Scientist: The target is an ABM domain-containing protein: MSEVIVVATISPKPGEEQAVRDAVLAAIPEVHGEPGCGKYALHEATGDSTDLVMIERWESFEALATHGGAPALTELGKKIRPLLAGPLDVKTFSPVPAGDANKGAI

The starting binder is: DDEEEEEEEELRREARRVQRIFQRNLERLLRNFEEDGDADPEDVLFWFEYFLRLLQDFFRELRRFLRRLARQ

Predicted complex (target, then binder):
């Protein structure tokens, strides 16, 4: 089976946006060291939304599942879960590479 | 046919490994809730929904892959 792309939307409670953003940023370096992590990149919404989006690439569902139980994510969750308006919105995708290898893949 | 069988068997091994990891994550989540007096049921629910979503997506991807293999 192929690489897995993840789009995880993180929705802070009103007034908690900076605290959530800072906590997520602090966790990123450790996640980058996890086995099978090809990408783990934080994004902010550009419109009226205060949502954050993590765009991720994992070598496999095995790597993604391992990440799900890893200390970086579990410690992050302890910090931010009480600050979130609701559950994470997590969607996974299979790559469909096309054209230039760099431009047609994340 | 021999290549198809190898792909199917490798997929089954991968599926079992992924399933075991998810099971272990869920078991640890529930054990920590039962054993930790400070555990918050909202924390348990938060992670349960996350693991459930990933597991569902994995099974959907596994089904798609098996369908493609069966058509070959």
């Amino acid at each position: 089976m192929s690489e897995v792309i993840v789009v995880a939307t993180i929705s802070p409670k009103p007034g908690e946006e900076q605290a959530v953003r800072d906590a997520v940023l602090a966790a990123i370096p450790e996640v980058h060291g996890e086995p099978g992590c090809g990408k783990y990149a934080l994004h902010e919404a550009t419109g009226d939304s205060t949502d954050l989006v993590m765009i991720e690439r994992w070598e496999s569902f095995e790597a993604l599942a391992t990440h799900g139980g890893a200390p970086a994510l579990t410690e992050l969750g302890k910090k931010i879960r009480p600050l979130l308006a609701g559950p994470l919105d997590v969607k996974t995708f299979s790559p469909v590479p096309a054209g230039d290898a760099n431009k047609g893949a994340i | 046919d021999d290549e198809e069988e190898e792909e199917e068997e490798e997929l089954r091994r991968e599926a079992r490994r992924v399933q075991r990891i998810f099971q272990r994550n869920l078991e640890r989540l529930l054990r920590n809730f039962e054993e930790d007096g400070d555990a918050d049921p909202e924390d348990v629910l938060f992670w349960f929904e996350y693991f459930l979503r990933l597991l569902q997506d994995f099974f959907r991807e596994l089904r798609r892959f098996l369908r493609r293999l069966a058509r070959q």

Where do they meet?

Colleague: The binder's two helices cover the target's helical stretch from Phe61 to Arg81, the following loop, the strand around Val90 and the N-terminus. Every structure and binding effect here is computed, not measured.

Scientist: What happens on changing the binder's arginine 53 to lysine and glutamate 61 to tryptophan?

Colleague: A predicted gain, making this mutant the working design. Lys53 still touches target Val90 but loses the backbone hydrogen bond and the Lys91 contact. Trp61 keeps target Phe61 and Ser94, exchanging Met1 for Ser2. Aromatic packing may help, though neither replacement is isolated.

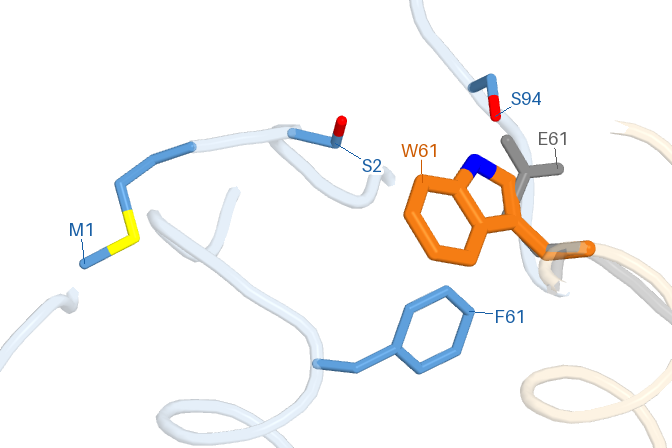
Glutamate 61 to tryptophan, with the old side chain gray, the new orange, and target Met1, Ser2, Phe61 and Ser94 blue. Only one of the repeated predictions is pictured each time, with dashes for its possible hydrogen bonds; the text goes by what most predictions agree on, which may be fewer bonds.

Scientist: And aspartate 40 to glutamate with phenylalanine 46 to tyrosine?

Colleague: A large predicted loss. Glu40 preserves the salt bridge to target Arg81, but Tyr46 gives up target Leu84 and Pro87. Its hydroxyl may suit that nonpolar patch poorly.

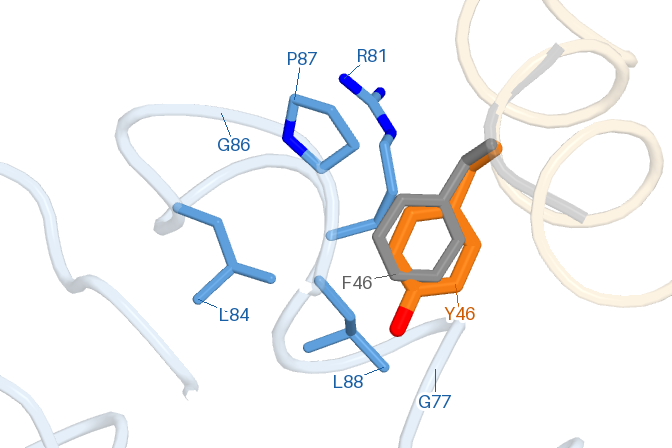
Phenylalanine 46 to tyrosine, beside target Arg81, Leu84, Pro87 and Leu88.

Scientist: What about valine 18 to leucine and glutamate 49 to valine?

Colleague: The modelled interaction gets much weaker. Leu18 keeps target Phe61 but loses Glu62, while Val49 loses a glancing contact with target Pro87. Binder Lys53 also leaves target Val90. Leucine may fit less well than the compact valine.

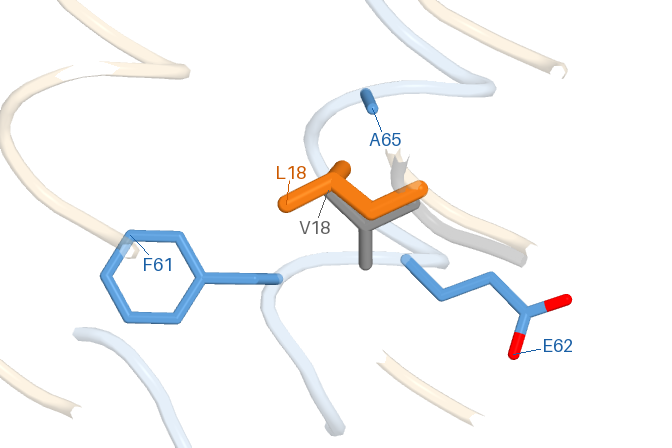
Valine 18 to leucine, near target Phe61, Glu62 and Ala65.

Scientist: Glutamate 14 to tyrosine and aspartate 57 to phenylalanine?

Colleague: Essentially no predicted change, so neither is kept. Where glutamate only grazes the target, Tyr14 rests against its Met1 and Ser60 and hydrogen-bonds to its Phe61 backbone. Phe57 reaches target Lys91 but sacrifices the hydrogen bond to Thr92. The effects may cancel.

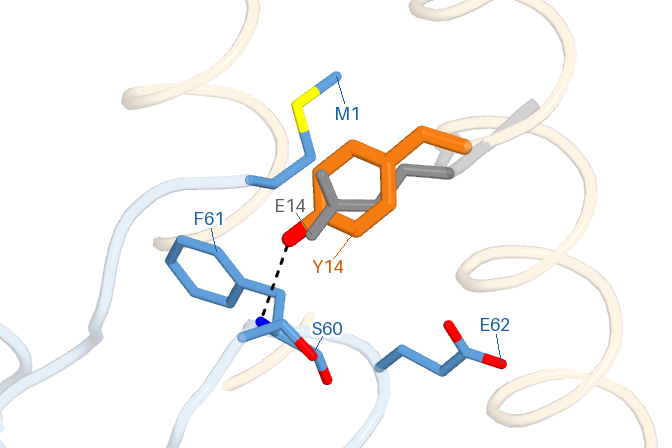
Glutamate 14 to tyrosine, with target Met1, Ser60, Phe61 and Glu62.

Scientist: How does aspartate 1 to serine fare?

Colleague: It ties in silico, and the working design stands. Neither residue makes lasting contact with the target.

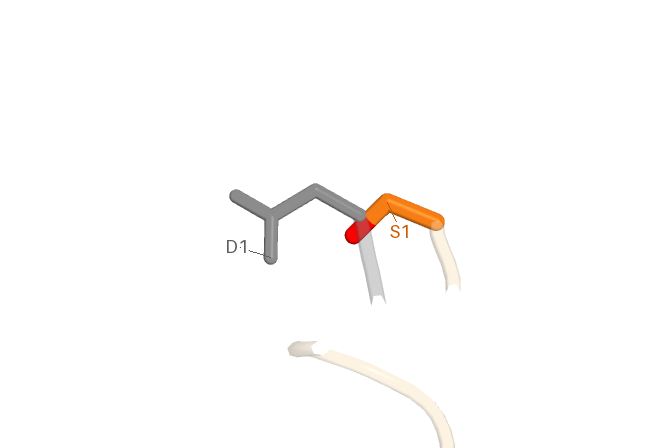
Aspartate 1 to serine, with no target residue near enough to draw.

Scientist: And glutamate 14 to phenylalanine?

Colleague: This mutant outperforms the working design in silico and takes its place. The ring lies against target Met1 and Ser60, probably covering surface that glutamate leaves exposed. Tyrosine's similar packing may have been offset by its hydroxyl or the accompanying Phe57.

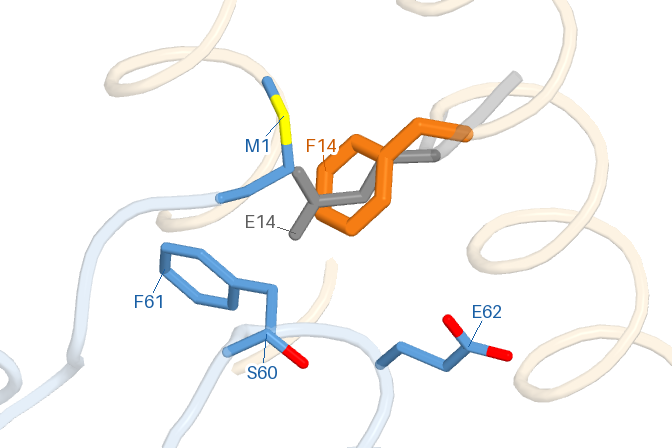
Glutamate 14 to phenylalanine, with target Met1, Ser60, Phe61 and Glu62.

Scientist: What does tryptophan 61 to tyrosine do?

Colleague: Predicted binding holds level, so tryptophan stays. Tyrosine still meets target Phe61, and trades packing against target Ser2 for a hydrogen bond to its backbone.

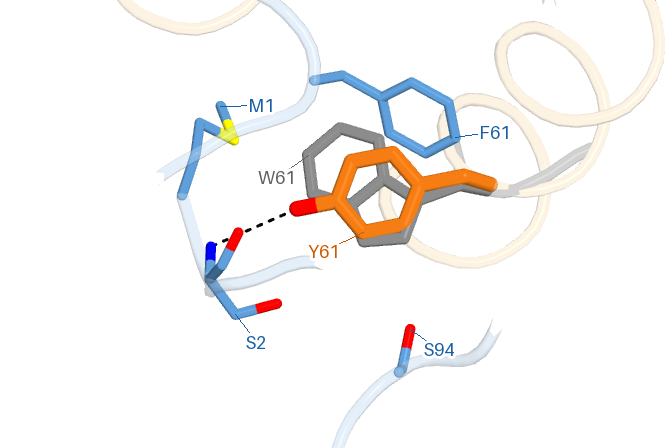
Tryptophan 61 to tyrosine, near target Ser2 and Phe61.

Scientist: Asparagine 25 to leucine with aspartate 43 to proline?

Colleague: The predicted loss is large, and the mutant cannot be placed reliably on the target. Leucine cannot reproduce asparagine's hydrogen bond to the target's Ala65 backbone. Proline cannot form the salt bridge to target Arg81 and may disturb the binder's helix. Either could be responsible.

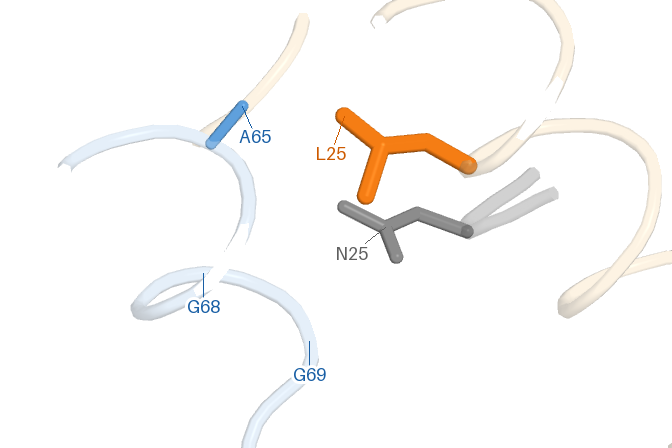
Asparagine 25 to leucine, with target Ala65, Gly68 and Gly69.

Scientist: How about arginine 28 to histidine and glutamate 42 to glutamine?

Colleague: A computed draw, with neither retained. His28 drops the hydrogen bond to the target's Gly69 backbone, suggesting that bond is dispensable. Position 42 only brushes target Arg81 either way.

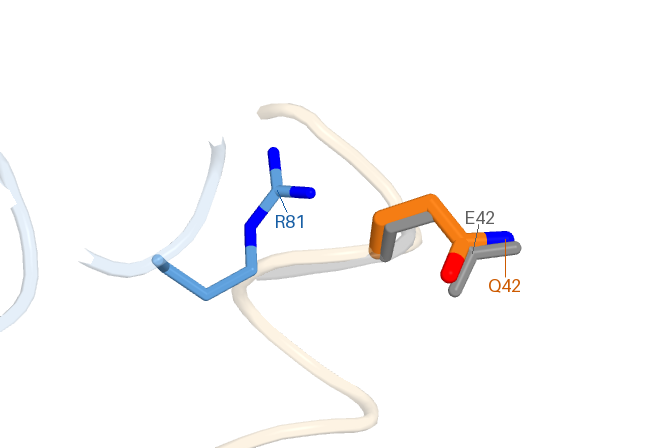
Glutamate 42 to glutamine, beside target Arg81.

Scientist: And glutamate 42 to tryptophan with aspartate 43 to glutamine?

Colleague: That underperforms in silico. Both new side chains lean on target Arg81, and Gln43 hydrogen-bonds to the target's Gly77 backbone, but Asp43's salt bridge is gone. The added contacts apparently do not make up for that charge pair.

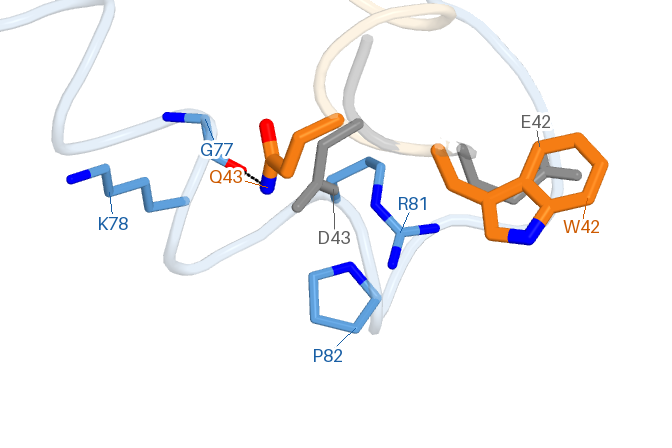
Aspartate 43 to glutamine and glutamate 42 to tryptophan, near target Gly77 and Arg81.

Scientist: Arginine 28 to lysine and leucine 54 to alanine?

Colleague: The modelled interaction gets weaker. Lys28 preserves the bond to target Gly69, whereas Ala54 no longer reaches target Leu64. Shortening leucine probably leaves a gap in the nonpolar packing.

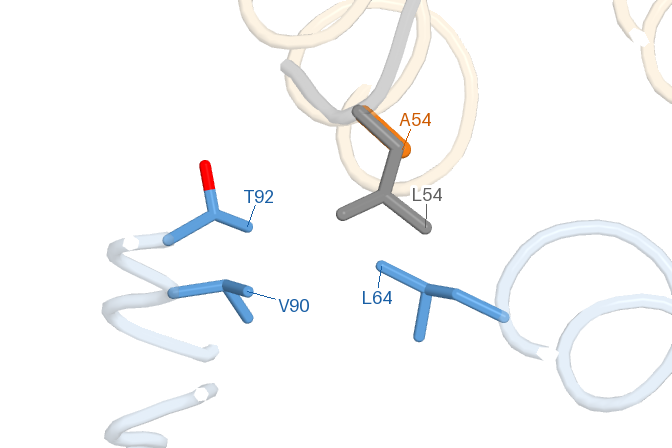
Leucine 54 to alanine, with target Leu64, Val90 and Thr92.

Scientist: What about aspartate 43 to alanine with lysine 53 to isoleucine?

Colleague: It underperforms by a wide margin in silico. Ile53 still touches target Val90, but Ala43 meets target Lys78 instead of Arg81. Binder Asp40 also loses its salt bridge to that arginine, and a new one from binder Glu42 seems insufficient compensation.

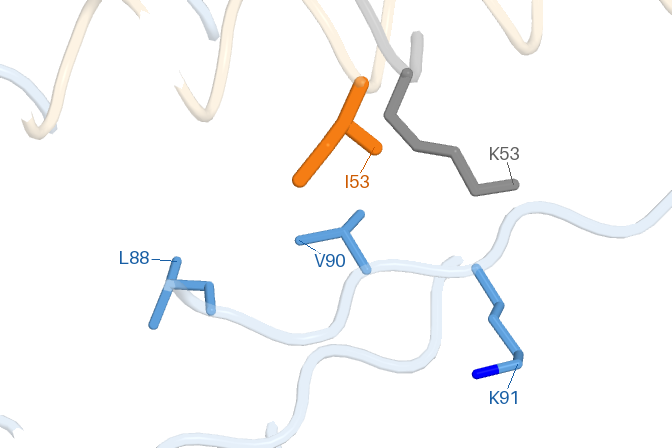
Lysine 53 to isoleucine, beside target Leu88, Val90 and Lys91.

Scientist: Arginine 17 to glutamine and phenylalanine 22 to tyrosine?

Colleague: The prediction hardly moves, and the working design stays. Gln17 substitutes a hydrogen bond for the salt bridge to target Glu62, and either ring at 22 sits against target Ala65.

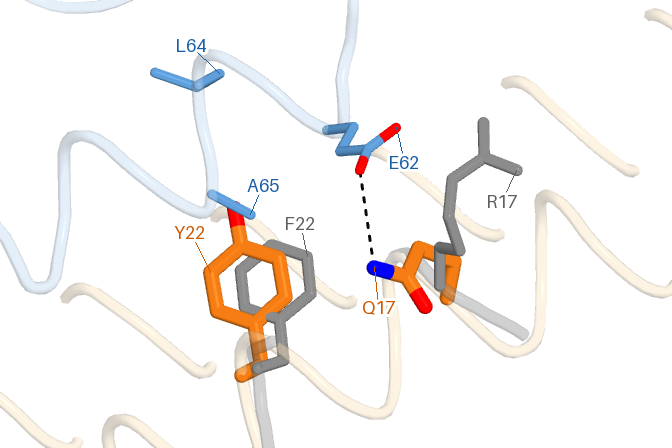
Arginine 17 to glutamine and phenylalanine 22 to tyrosine, near target Glu62, Leu64 and Ala65.

Scientist: And tryptophan 61 to phenylalanine?

Colleague: Comparable in silico, so tryptophan remains. The smaller ring loses target Ser2 but keeps target Phe61, the contact all three aromatics share.

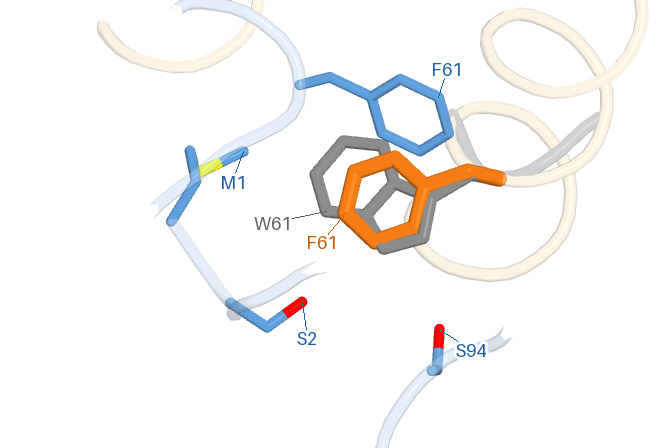
Tryptophan 61 to phenylalanine, near target Ser2 and Phe61.

Scientist: What comes of phenylalanine 51 to asparagine and phenylalanine 65 to glutamate?

Colleague: The modelled interaction gets stronger, and both join the working design. Asn51 stays against target Gly68 and adds a hydrogen bond to its backbone, which glycine leaves accessible. Position 65 has no lasting target contact before or after. The new bond is a plausible cause, but Glu65 could contribute indirectly.

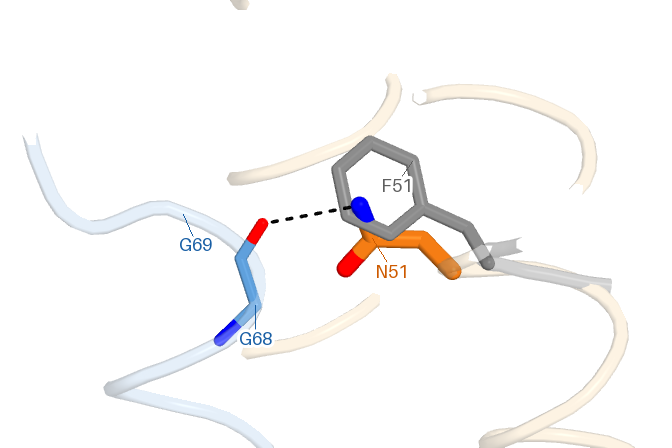
Phenylalanine 51 to asparagine, beside target Gly68 and Gly69.

Scientist: Arginine 17 to threonine with phenylalanine 22 to tyrosine?

Colleague: No appreciable predicted change, so neither is adopted. Tyr22 keeps target Ala65, but Thr17 loses the salt bridge to target Glu62, and binder Phe14 loses packing too. Contacts gained with target Gly69 and Pro87 may compensate.

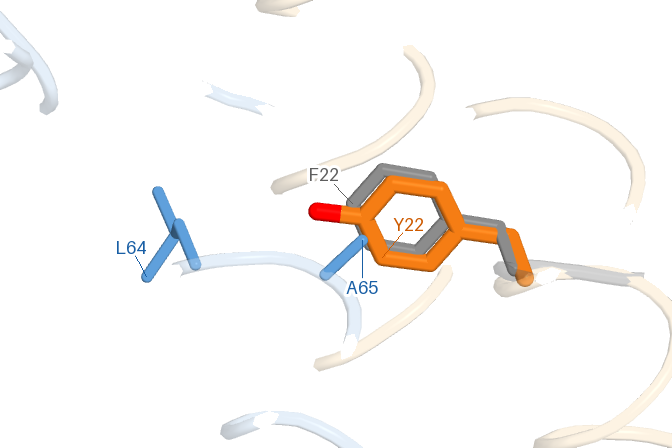
Phenylalanine 22 to tyrosine, with target Leu64 and Ala65.

Scientist: How about arginine 17 to lysine and aspartate 40 to asparagine?

Colleague: This mutant matches the working design in silico without displacing it. Lys17 maintains the salt bridge to target Glu62. Asn40 only skims target Arg81, so the lost bridge seems expendable while binder Asp43 remains.

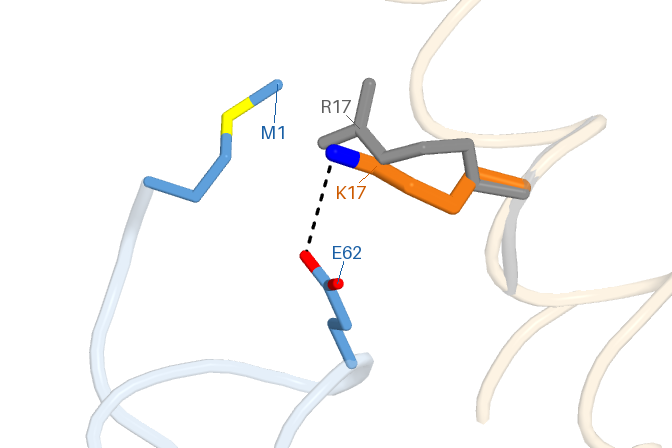
Arginine 17 to lysine, near target Met1 and Glu62.

Scientist: Asparagine 32 to arginine and tryptophan 47 to leucine?

Colleague: Modelled binding is about the same, and neither is kept. Leu47 touches target Thr74 in place of Leu73, Gly77 and Leu88, and loses a backbone hydrogen bond. Position 32, previously out of contact, brings positive charge near target Lys78. The contacts do not explain this tolerance.

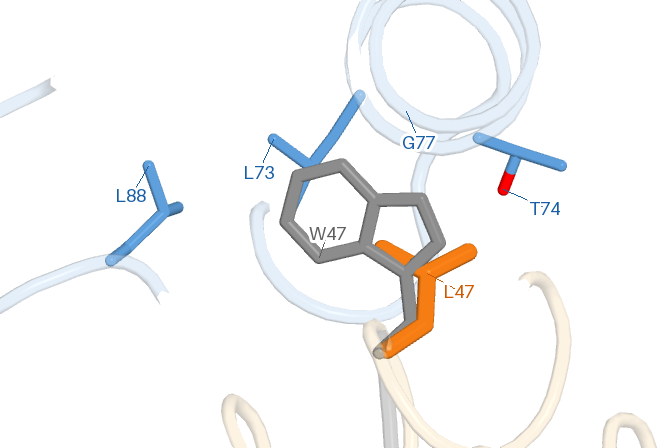
Tryptophan 47 to leucine, with target Leu73, Thr74, Gly77 and Leu88.

Scientist: And glutamate 6 to arginine with asparagine 32 to arginine?

Colleague: Neutral in silico, leaving the working design unchanged. Position 6 stays off the interface, and Arg32 only grazes target Thr74 and Lys78.

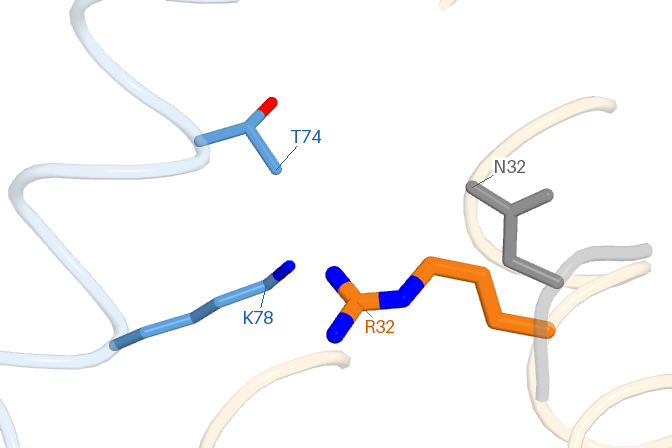
Asparagine 32 to arginine, near target Thr74 and Lys78.

Scientist: Which design comes out best overall?

Colleague: The one carrying Phe14, Asn51, Lys53, Trp61 and Glu65, with a confidently modelled interface and a large predicted gain over the start: DDEEEEEEEELRRFARRVQRIFQRNLERLLRNFEEDGDADPEDVLFWFEYNLKLLQDFFRWLRRELRRLARQ

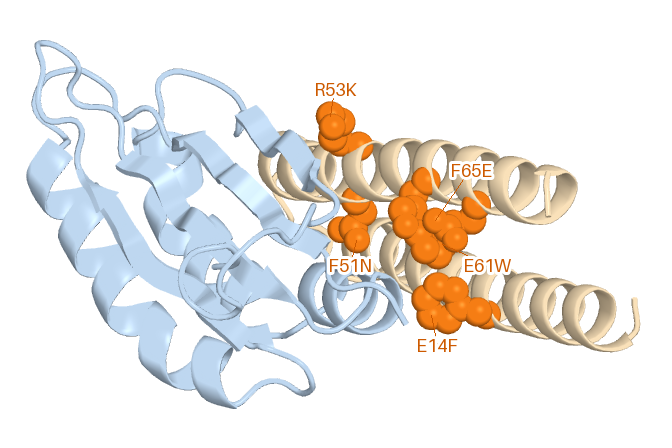
The final complex, with the target pale blue, the binder pale orange and the changed side chains as orange spheres.

Scientist: So what does this target want from a binder?

Colleague: The predictions favor aromatic rings around the target's Phe61 and N-terminus. Binder Phe14 is the only gain isolated to one replacement, while tryptophan, tyrosine and phenylalanine serve similarly at binder position 61. In the middle, they favor Val18 and Leu54 packing against the target's helix, with Asn25 and Asn51 bonding to its backbone. Around target Arg81, they favor an acid at binder position 43 and phenylalanine at 46. Binder positions 17, 22 and 28 look more permissive.

The predictions argue against removing Asp43, since every mutant lacking it underperforms. They also discourage a hydroxyl on ring 46, leucine at 18 or 25, and alanine at 54. All these cautions come from paired replacements, so blame for any single one remains an inference.